Our target was a DUF2155 domain-containing protein, possibly a single domain of it: MIRKLCLGLALLAAPLQAQEATNTGTGAVLRGLDKLTGRAYDIEMRAGETAQFARTEISLQECRYPEGDPAGDAFAFLTVREAGNAEPVFRGWMIASSPALNAMDHQRYDVWVLRCTTS

We began with this 92-residue minibinder: GLSEEELEEFVEEKVEEFEEAVKKGDPRKAMKVFGENMGFILMQSEEFGRVFYLELIKALEKTDNPEMRKLIKYIPILYPSYLEQVRRAKAQ

Here is the predicted structure of the unmutated complex.
């Protein structure tokens, strides 16, 4: 514990408009992989929907893409649940340009985002 | 919930974990520390959440490791989304 937080400085830092700019997509295209069979499937979902993928349920809360990013990167917030488990096997943001960074940790299945949809 | 002092200690601990991941050049660990804690801290306090976020950016700006510096692209994009998720959750 070398550095103390400066709570007072954080409170004095008025809300700045230096926030990132992203837009909300209407949904996302995901890819699911069954590592046992080697088969991959594209899964199109609207934001707010839940879809079945093998023995898992995938819930897409939202998909965002950076405003002004010509590559059209995608950030999808997913919750993945396996049947019979109260806790999700994954909950968080996946990044299309770096899918390994926030990969789902599952012995049989992998899921990641390819892109947001906008219409 | 956590007291203010407990939350401050928690945030300091997680910043140190992030800094260690940056030192080791481990972007998966760094992103995991960010992703597992950003929403939780914001639910407790938006002020502490902002401090956590700024300390992570500061840590990334100090390294010369290009793999770690790539996170400067992602974390500022995701932070406002966590904030909006938390604000929506509190409004329900």
């Amino acid at each position: 514990m070398i550095r103390k937080l400066c709570l007072g400085l954080a409170l004095l830092a008025a809300p700045l408009q230096a926030q990132e700019a992203t837009n909300t997509g209407t949904g996302a295209v995901l890819r699911g992989l069954d590592k046992l069979t080697g088969r991959a499937y594209d899964i199109e979902m609207r934001a707010g929907e839940t879809a079945q993928f093998a023995r898992t349920e995938i819930s897409l809360q939202e998909c965002r893409y950076p405003e002004g990013d010509p590559a059209g990167d995608a950030f999808a917030f997913l919750t993945v649940r396996e049947a019979g488990n109260a806790e999700p096997v994954f909950r968080g943001w996946m990044i299309a340009s770096s899918p390994a960074l926030n990969a789902m940790d599952h012995q049989r299945y992998d899921v990641w985002v390819l892109r947001c949809t906008t219409s | 919930g956590l007291s203010e002092e407990e939350l401050e200690e928690f945030v300091e601990e997680k910043v140190e974990e992030f800094e260690e991941a940056v030192k080791k050049g481990d972007p998966r660990k760094a992103m995991k520390v960010f992703g597992e804690n950003m929403g939780f801290i914001l639910m407790q306090s938006e002020e502490f959440g902002r401090v956590f976020y700024l300390e992570l950016i500061k840590a990334l700006e100090k390294t010369d490791n290009p793999e770690m510096r790539k996170l400067i692209k992602y974390i500022p994009i995701l932070y406002p989304s966590y904030l909006e998720q938390v604000r929506r959750a509190k409004a329900q």

The binder's fourth helix lay across the target's strand residues Phe75, Phe77, Trp93 and Ile95, with Glu62 and Arg64 alongside. Its second helix reached target Leu101, while its first and third met the target's N-terminal stretch. Everything said here about structure and binding comes from computation, with nothing measured.

The first variant swapped binder Phe48 to Val and Tyr82 to Arg, residues that had rested on target Leu7 and Trp93, respectively. With these swaps, the binder was predicted to bind less strongly. No reliable pose emerged, so losing either aromatic ring could have been responsible.

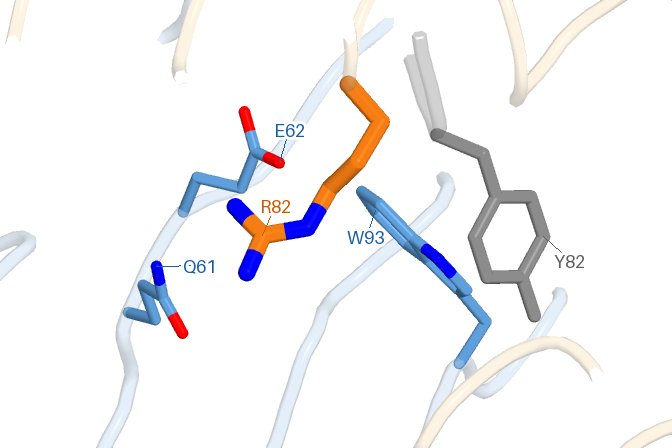
Tyr82 to Arg near target Gln61, Glu62 and Trp93, with the old side chain gray, the new one orange and target residues blue. The close-ups each come from a single predicted structure, whose polar contacts are dashed; only those that persist from model to model count as bonds in the text.

Next came Gln85 to Asp, on helix 4, where the glutamine lay against target Phe77. This binder was predicted to bind more weakly than the starting design. Its placement was uncertain, though an acid near target Glu62 may have been unwelcome.

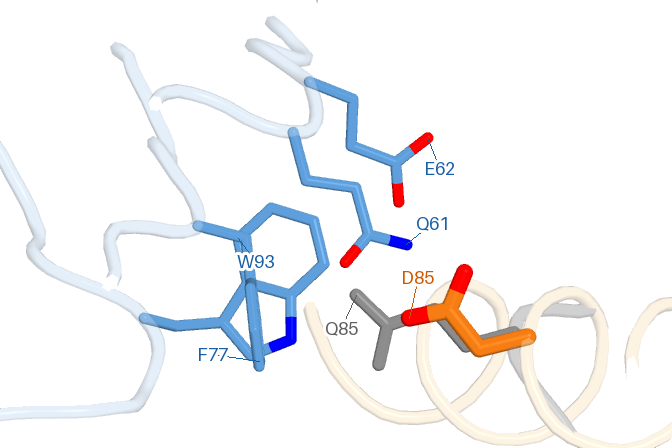
Gln85 to Asp, laid onto the earlier pose, with target Glu62, Phe77 and Trp93.

On helix 3, Val51 went to Glu and Lys58 to Glu. The valine had touched target Leu5 and Ala10, and the lysine sat near target Arg3. Predicted affinity improved, and this became the current lead. The pose moved, and neither glutamate held a lasting contact. Relieving repulsion with Arg3 may have helped, but the swaps were never separated.

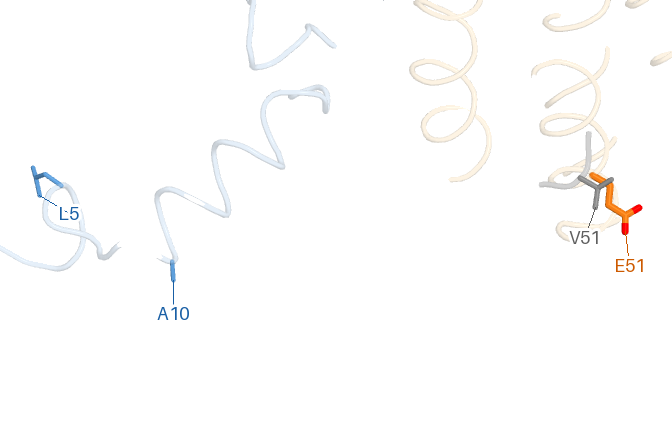
Val51 to Glu, with target Leu5 and Ala10.

Then came Leu71 to Met and Glu84 to Asp, on helix 4. The leucine had met target Leu101, and the glutamate formed a salt bridge with target Arg64. Together they reduced predicted binding. The binder shifted and Asp84 kept the bridge, but Met71 let go of Leu101, a plausible cost.

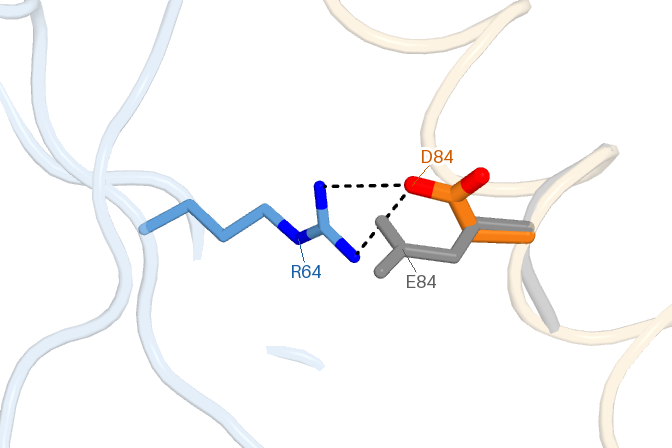
Glu84 to Asp beside target Arg64, with the old binder laid onto the new pose.

Pro76 to Arg changed a helix 4 residue with no stable target partner. The variant showed better predicted binding and was carried forward. Arginine found no stable partner either, so contacts did not explain the gain. Removing a proline may have steadied the helix.

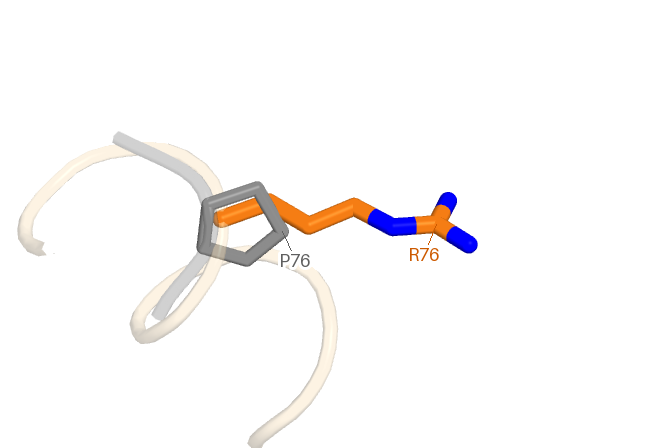
Pro76 to Arg, with no target residue near enough to draw.

Ser81 to Leu altered a small polar residue lying against target Trp93. Bearing leucine, the binder was predicted to bind far more strongly, and it became the current lead. Leu81 reached both Trp93 and Arg64 on the target, probably covering their surface better. The pose also shifted: binder Tyr53 hydrogen-bonded to the target's Ala18 backbone, while binder Arg76 and Tyr79 met target Ala18 and Gln19.

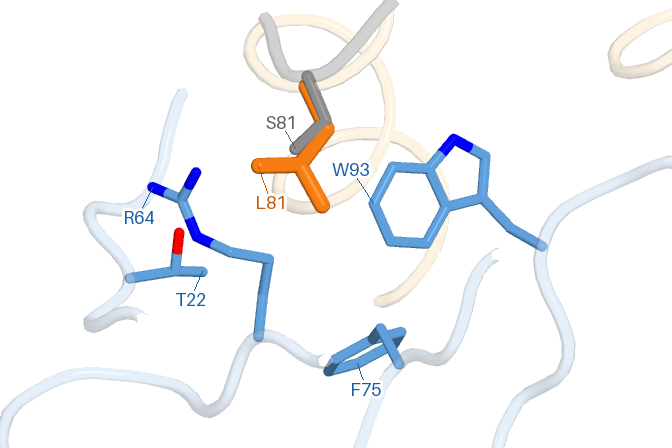
Ser81 to Leu, with target Thr22, Arg64, Phe75 and Trp93.

Ile77 to Asn followed, at a helix 4 position touching target Glu20 and Phe75. This binder was expected to bind far more weakly than the current lead. Asparagine kept both neighbors, but binder Tyr53 lost its hydrogen bond, and binder Tyr74 lost its hold on target Phe75 and Ser98. A polar amide probably made a poor cover for the Phe75 ring.

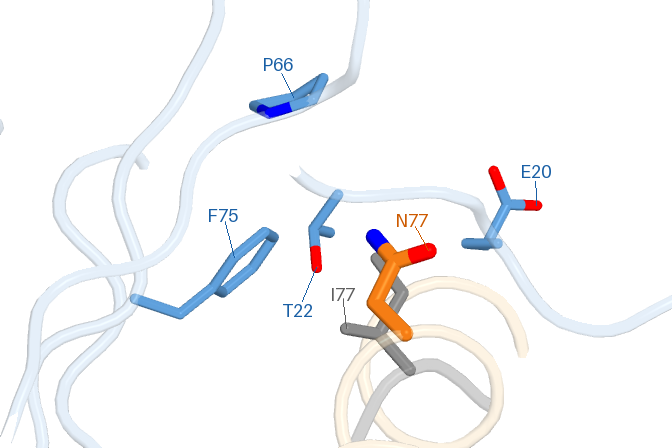
Ile77 to Asn, with target Glu20, Thr22, Pro66 and Phe75.

Its neighbor, Leu78, which nestled against target Phe75 and Trp93, was swapped to Tyr. Predicted affinity fell sharply. Tyrosine kept Trp93, reached target Ile95 and hydrogen-bonded to target Asn102, but it left Phe75. The pose moved, and binder Arg28 and Tyr53 lost their hydrogen bonds, suggesting the ring was too bulky.

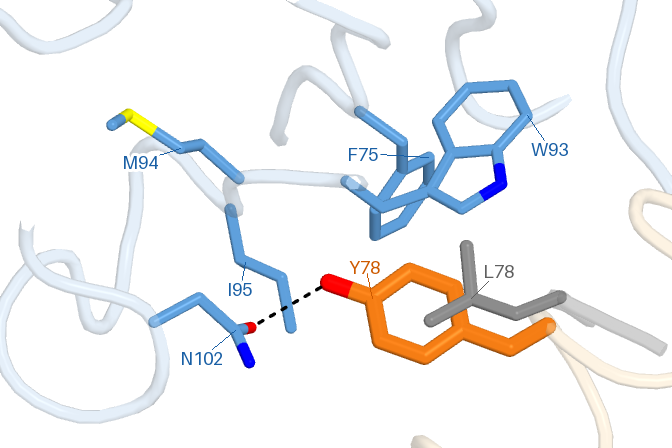
Leu78 to Tyr, with target Phe75, Trp93, Ile95 and Asn102.

Met31 to Ala came with Gln85 to Arg. The methionine, on helix 2, had covered target Leu101, and the glutamine lay on target Phe77 and Trp93. The pair greatly reduced predicted binding. Alanine hardly reached Leu101, and Arg85 bridged to target Glu62 but also approached target Arg91. Lost packing or charge repulsion could have outweighed the new salt bridge.

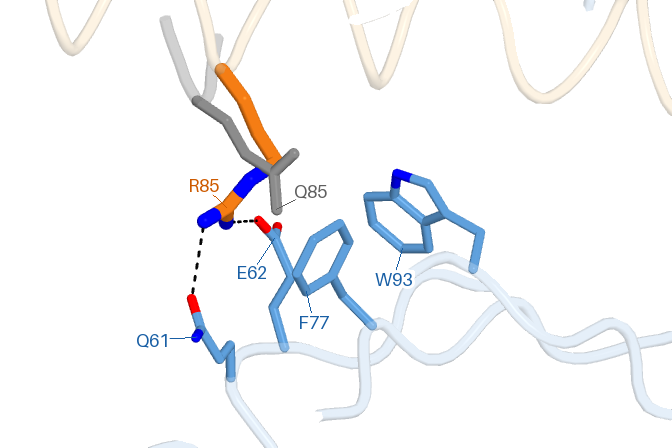
Gln85 to Arg, with target Gln61, Glu62, Phe77 and Trp93.

Pro27 to Ile changed another helix 2 residue touching target Leu101. The variant showed poorer predicted binding. Isoleucine only grazed Leu101, and binder Tyr53 lost its hydrogen bond. Proline's compact ring may simply have fitted better.

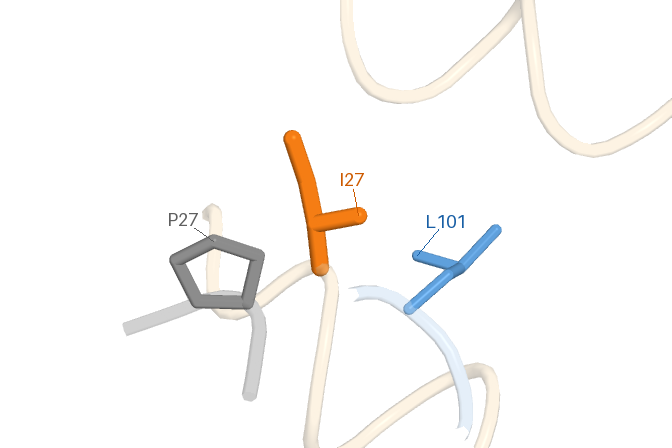
Pro27 to Ile, with target Leu101.

Met31 to Gln was paired with Tyr74 to Asn. Both old residues touched target Leu101, and the tyrosine, on helix 4, also met target Phe75 and Ile95 and hydrogen-bonded to Ser97 and Ser98. With both swaps, the binder was predicted to bind less strongly. Gln31 still reached Leu101, but Asn74 retained only Ile95, which pointed to the missing ring as the likelier cause.

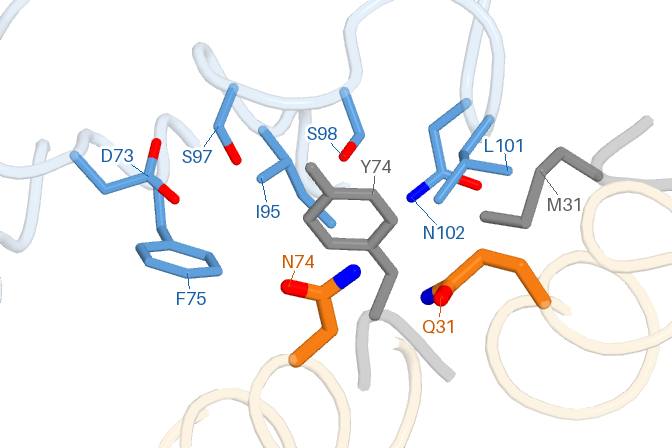
Tyr74 to Asn and Met31 to Gln, with target Phe75, Ile95, Ser97, Ser98 and Leu101.

Leu81 to Met came with Arg88 to Lys. The leucine had lain on target Arg64 and Trp93, and the arginine, near the end of helix 4, paired with target Glu62. This binder was predicted to bind more weakly than the current lead. Methionine additionally reached target Thr22 and Phe75, but the pose shifted and the shorter lysine lost the salt bridge. Either change could have mattered.

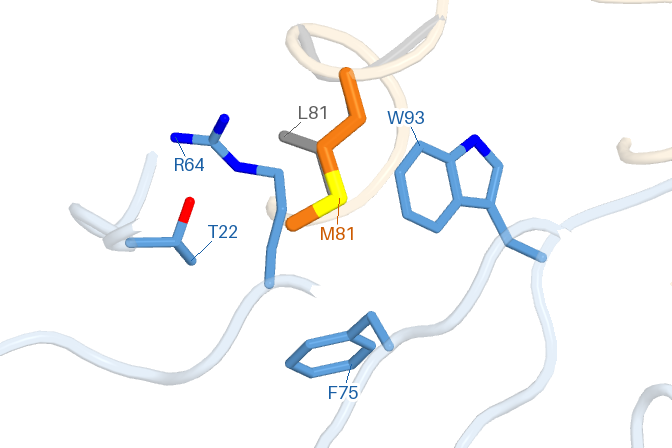
Leu81 to Met, with target Thr22, Arg64, Phe75 and Trp93 and the old binder laid onto the new pose.

Another variant combined Lys62 to Glu, at a helix 3 position without a firm partner, and Tyr74 to Asp, at the ring spanning target Phe75 and Leu101. Predicted affinity declined. Glu62 on the binder stayed free, while Asp74 touched only target Ile95 and sat near target Asp73. Lost packing and neighboring negative charges probably both contributed.

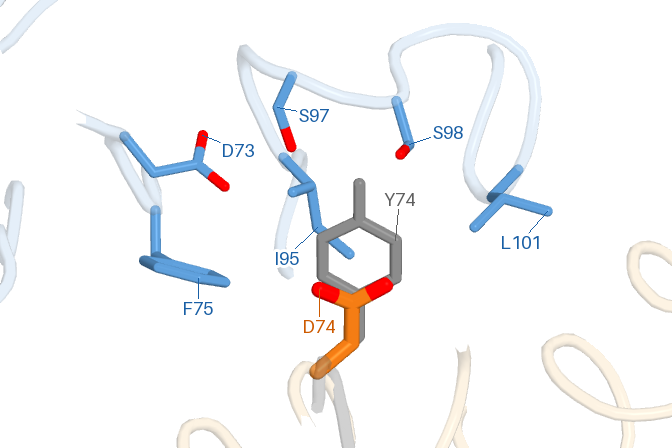
Tyr74 to Asp, with target Asp73, Phe75, Ile95 and Leu101.

Leu54 to Glu was tried with Ile77 to Thr. The leucine, on helix 3, had no consistent contact, and the isoleucine touched target Glu20 and Phe75. The swaps boosted predicted binding, and both entered the current lead. Binder Glu54 and Ile57 now met target Gln17, Thr77 kept Phe75, and binder Lys73 picked up Glu20. Unlike asparagine, threonine retains isoleucine's branching and a methyl group, which may have suited Phe75, though neither swap was tested alone.

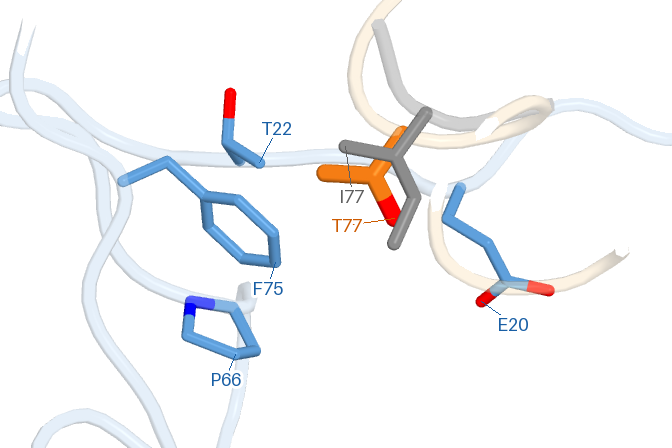
Ile77 to Thr, with target Glu20, Thr22, Pro66 and Phe75.

Glu8 to Val and Phe48 to Trp changed residues on helices 1 and 3, neither engaging the target at this stage. The variant showed essentially unchanged predicted binding and was set aside. Neither replacement made a lasting contact, which probably explained the indifference.

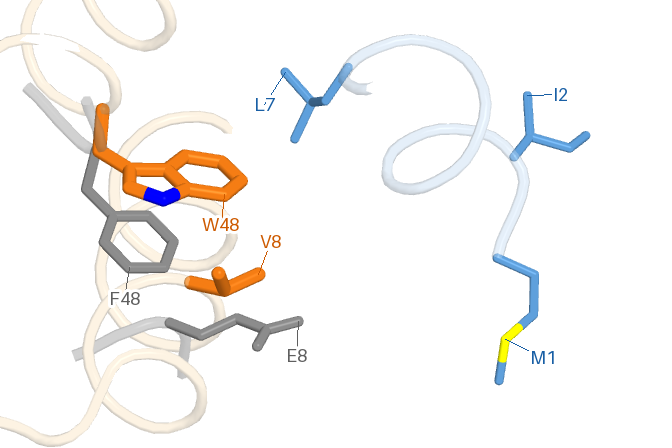
Phe48 to Trp and Glu8 to Val, with target Met1, Ile2 and Leu7.

On helix 4, Met68 went to Leu and Lys70 to Arg. The methionine had no regular partner, and the lysine just brushed target Ser98. So modified, the binder was predicted to bind about as strongly, and the current lead stayed. Arg70 hydrogen-bonded to Ser98, perhaps offset by binder Pro27 and Ile57 losing their contacts.

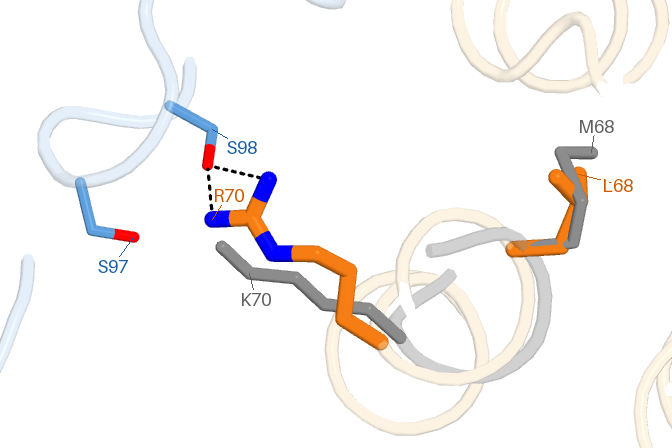
Lys70 to Arg and Met68 to Leu, with target Ser97 and Ser98.

Glu8 to Met accompanied Arg28 to Met. The glutamate was unengaged, while the arginine, on helix 2, touched target Leu101 and hydrogen-bonded to the target's Ala100 backbone. This binder was expected to bind about as well as the current lead, which was retained. Met8 skimmed target Leu5, and Met28 kept Leu101 without the hydrogen bond, suggesting that bond was dispensable.

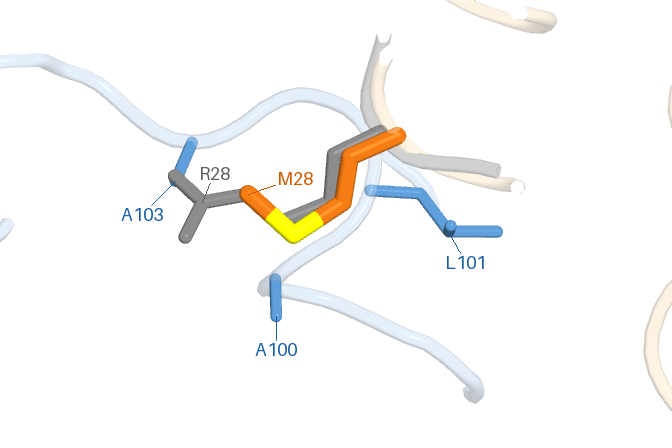
Arg28 to Met, with target Ala100, Leu101 and Ala103.

Gln85 to Asp then returned on the current lead, where the glutamine touched target Phe77 and Trp93 and hydrogen-bonded to the latter. Predicted affinity dropped. Aspartate lost those contacts and sat near target Glu62, whose salt bridge with binder Arg88 disappeared. Charge repulsion was a likely cause.

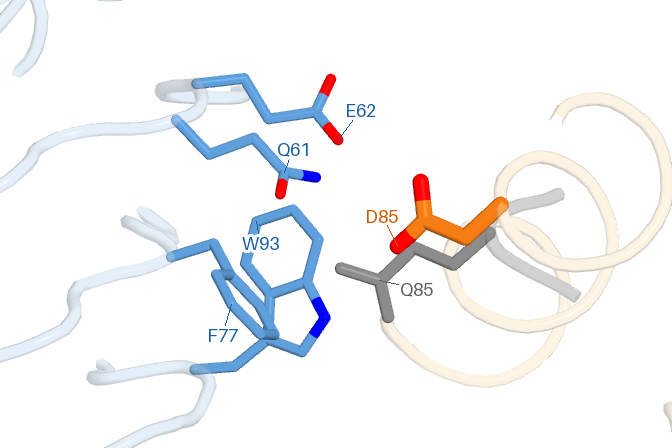
Gln85 to Asp, with target Gln61, Glu62, Phe77 and Trp93.

The best design overall carried Val51 to Glu, Leu54 to Glu, Lys58 to Glu, Pro76 to Arg, Ile77 to Thr and Ser81 to Leu. It had a confidently modelled interface and far better predicted binding than the start: GLSEEELEEFVEEKVEEFEEAVKKGDPRKAMKVFGENMGFILMQSEEFGREFYEELIEALEKTDNPEMRKLIKYIRTLYPLYLEQVRRAKAQ

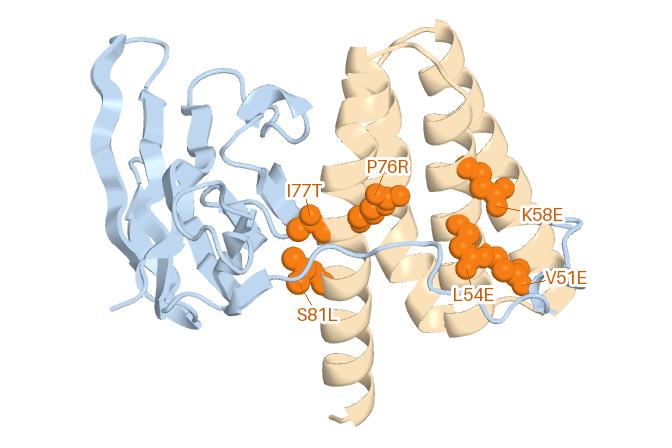
The whole final complex, with the target pale blue, the binder pale orange and side chains differing from the start as orange spheres.

So what did this target want? The predictions favored a binder whose fourth helix covered the target's aromatic patch, with tyrosine at 74, a branched threonine or isoleucine at 77, and leucines at 78 and 81. Beyond those came Tyr82, a neutral Gln85, and binder Glu84 and Arg88 pairing with target Arg64 and Glu62. Binder Pro27, Met31 and Leu71 supplied nonpolar contact around target Leu101, while binder Tyr53, Glu54 and Arg76 engaged the target loop from Gln17 to Glu20.

The predictions argued against asparagine at binder position 77, a bulky ring at 78, aspartate at 85 and, from paired swaps only, small polar residues at 74. They favored keeping that central fit intact, since extra hydrogen bonds or salt bridges did not pay when the surrounding packing suffered.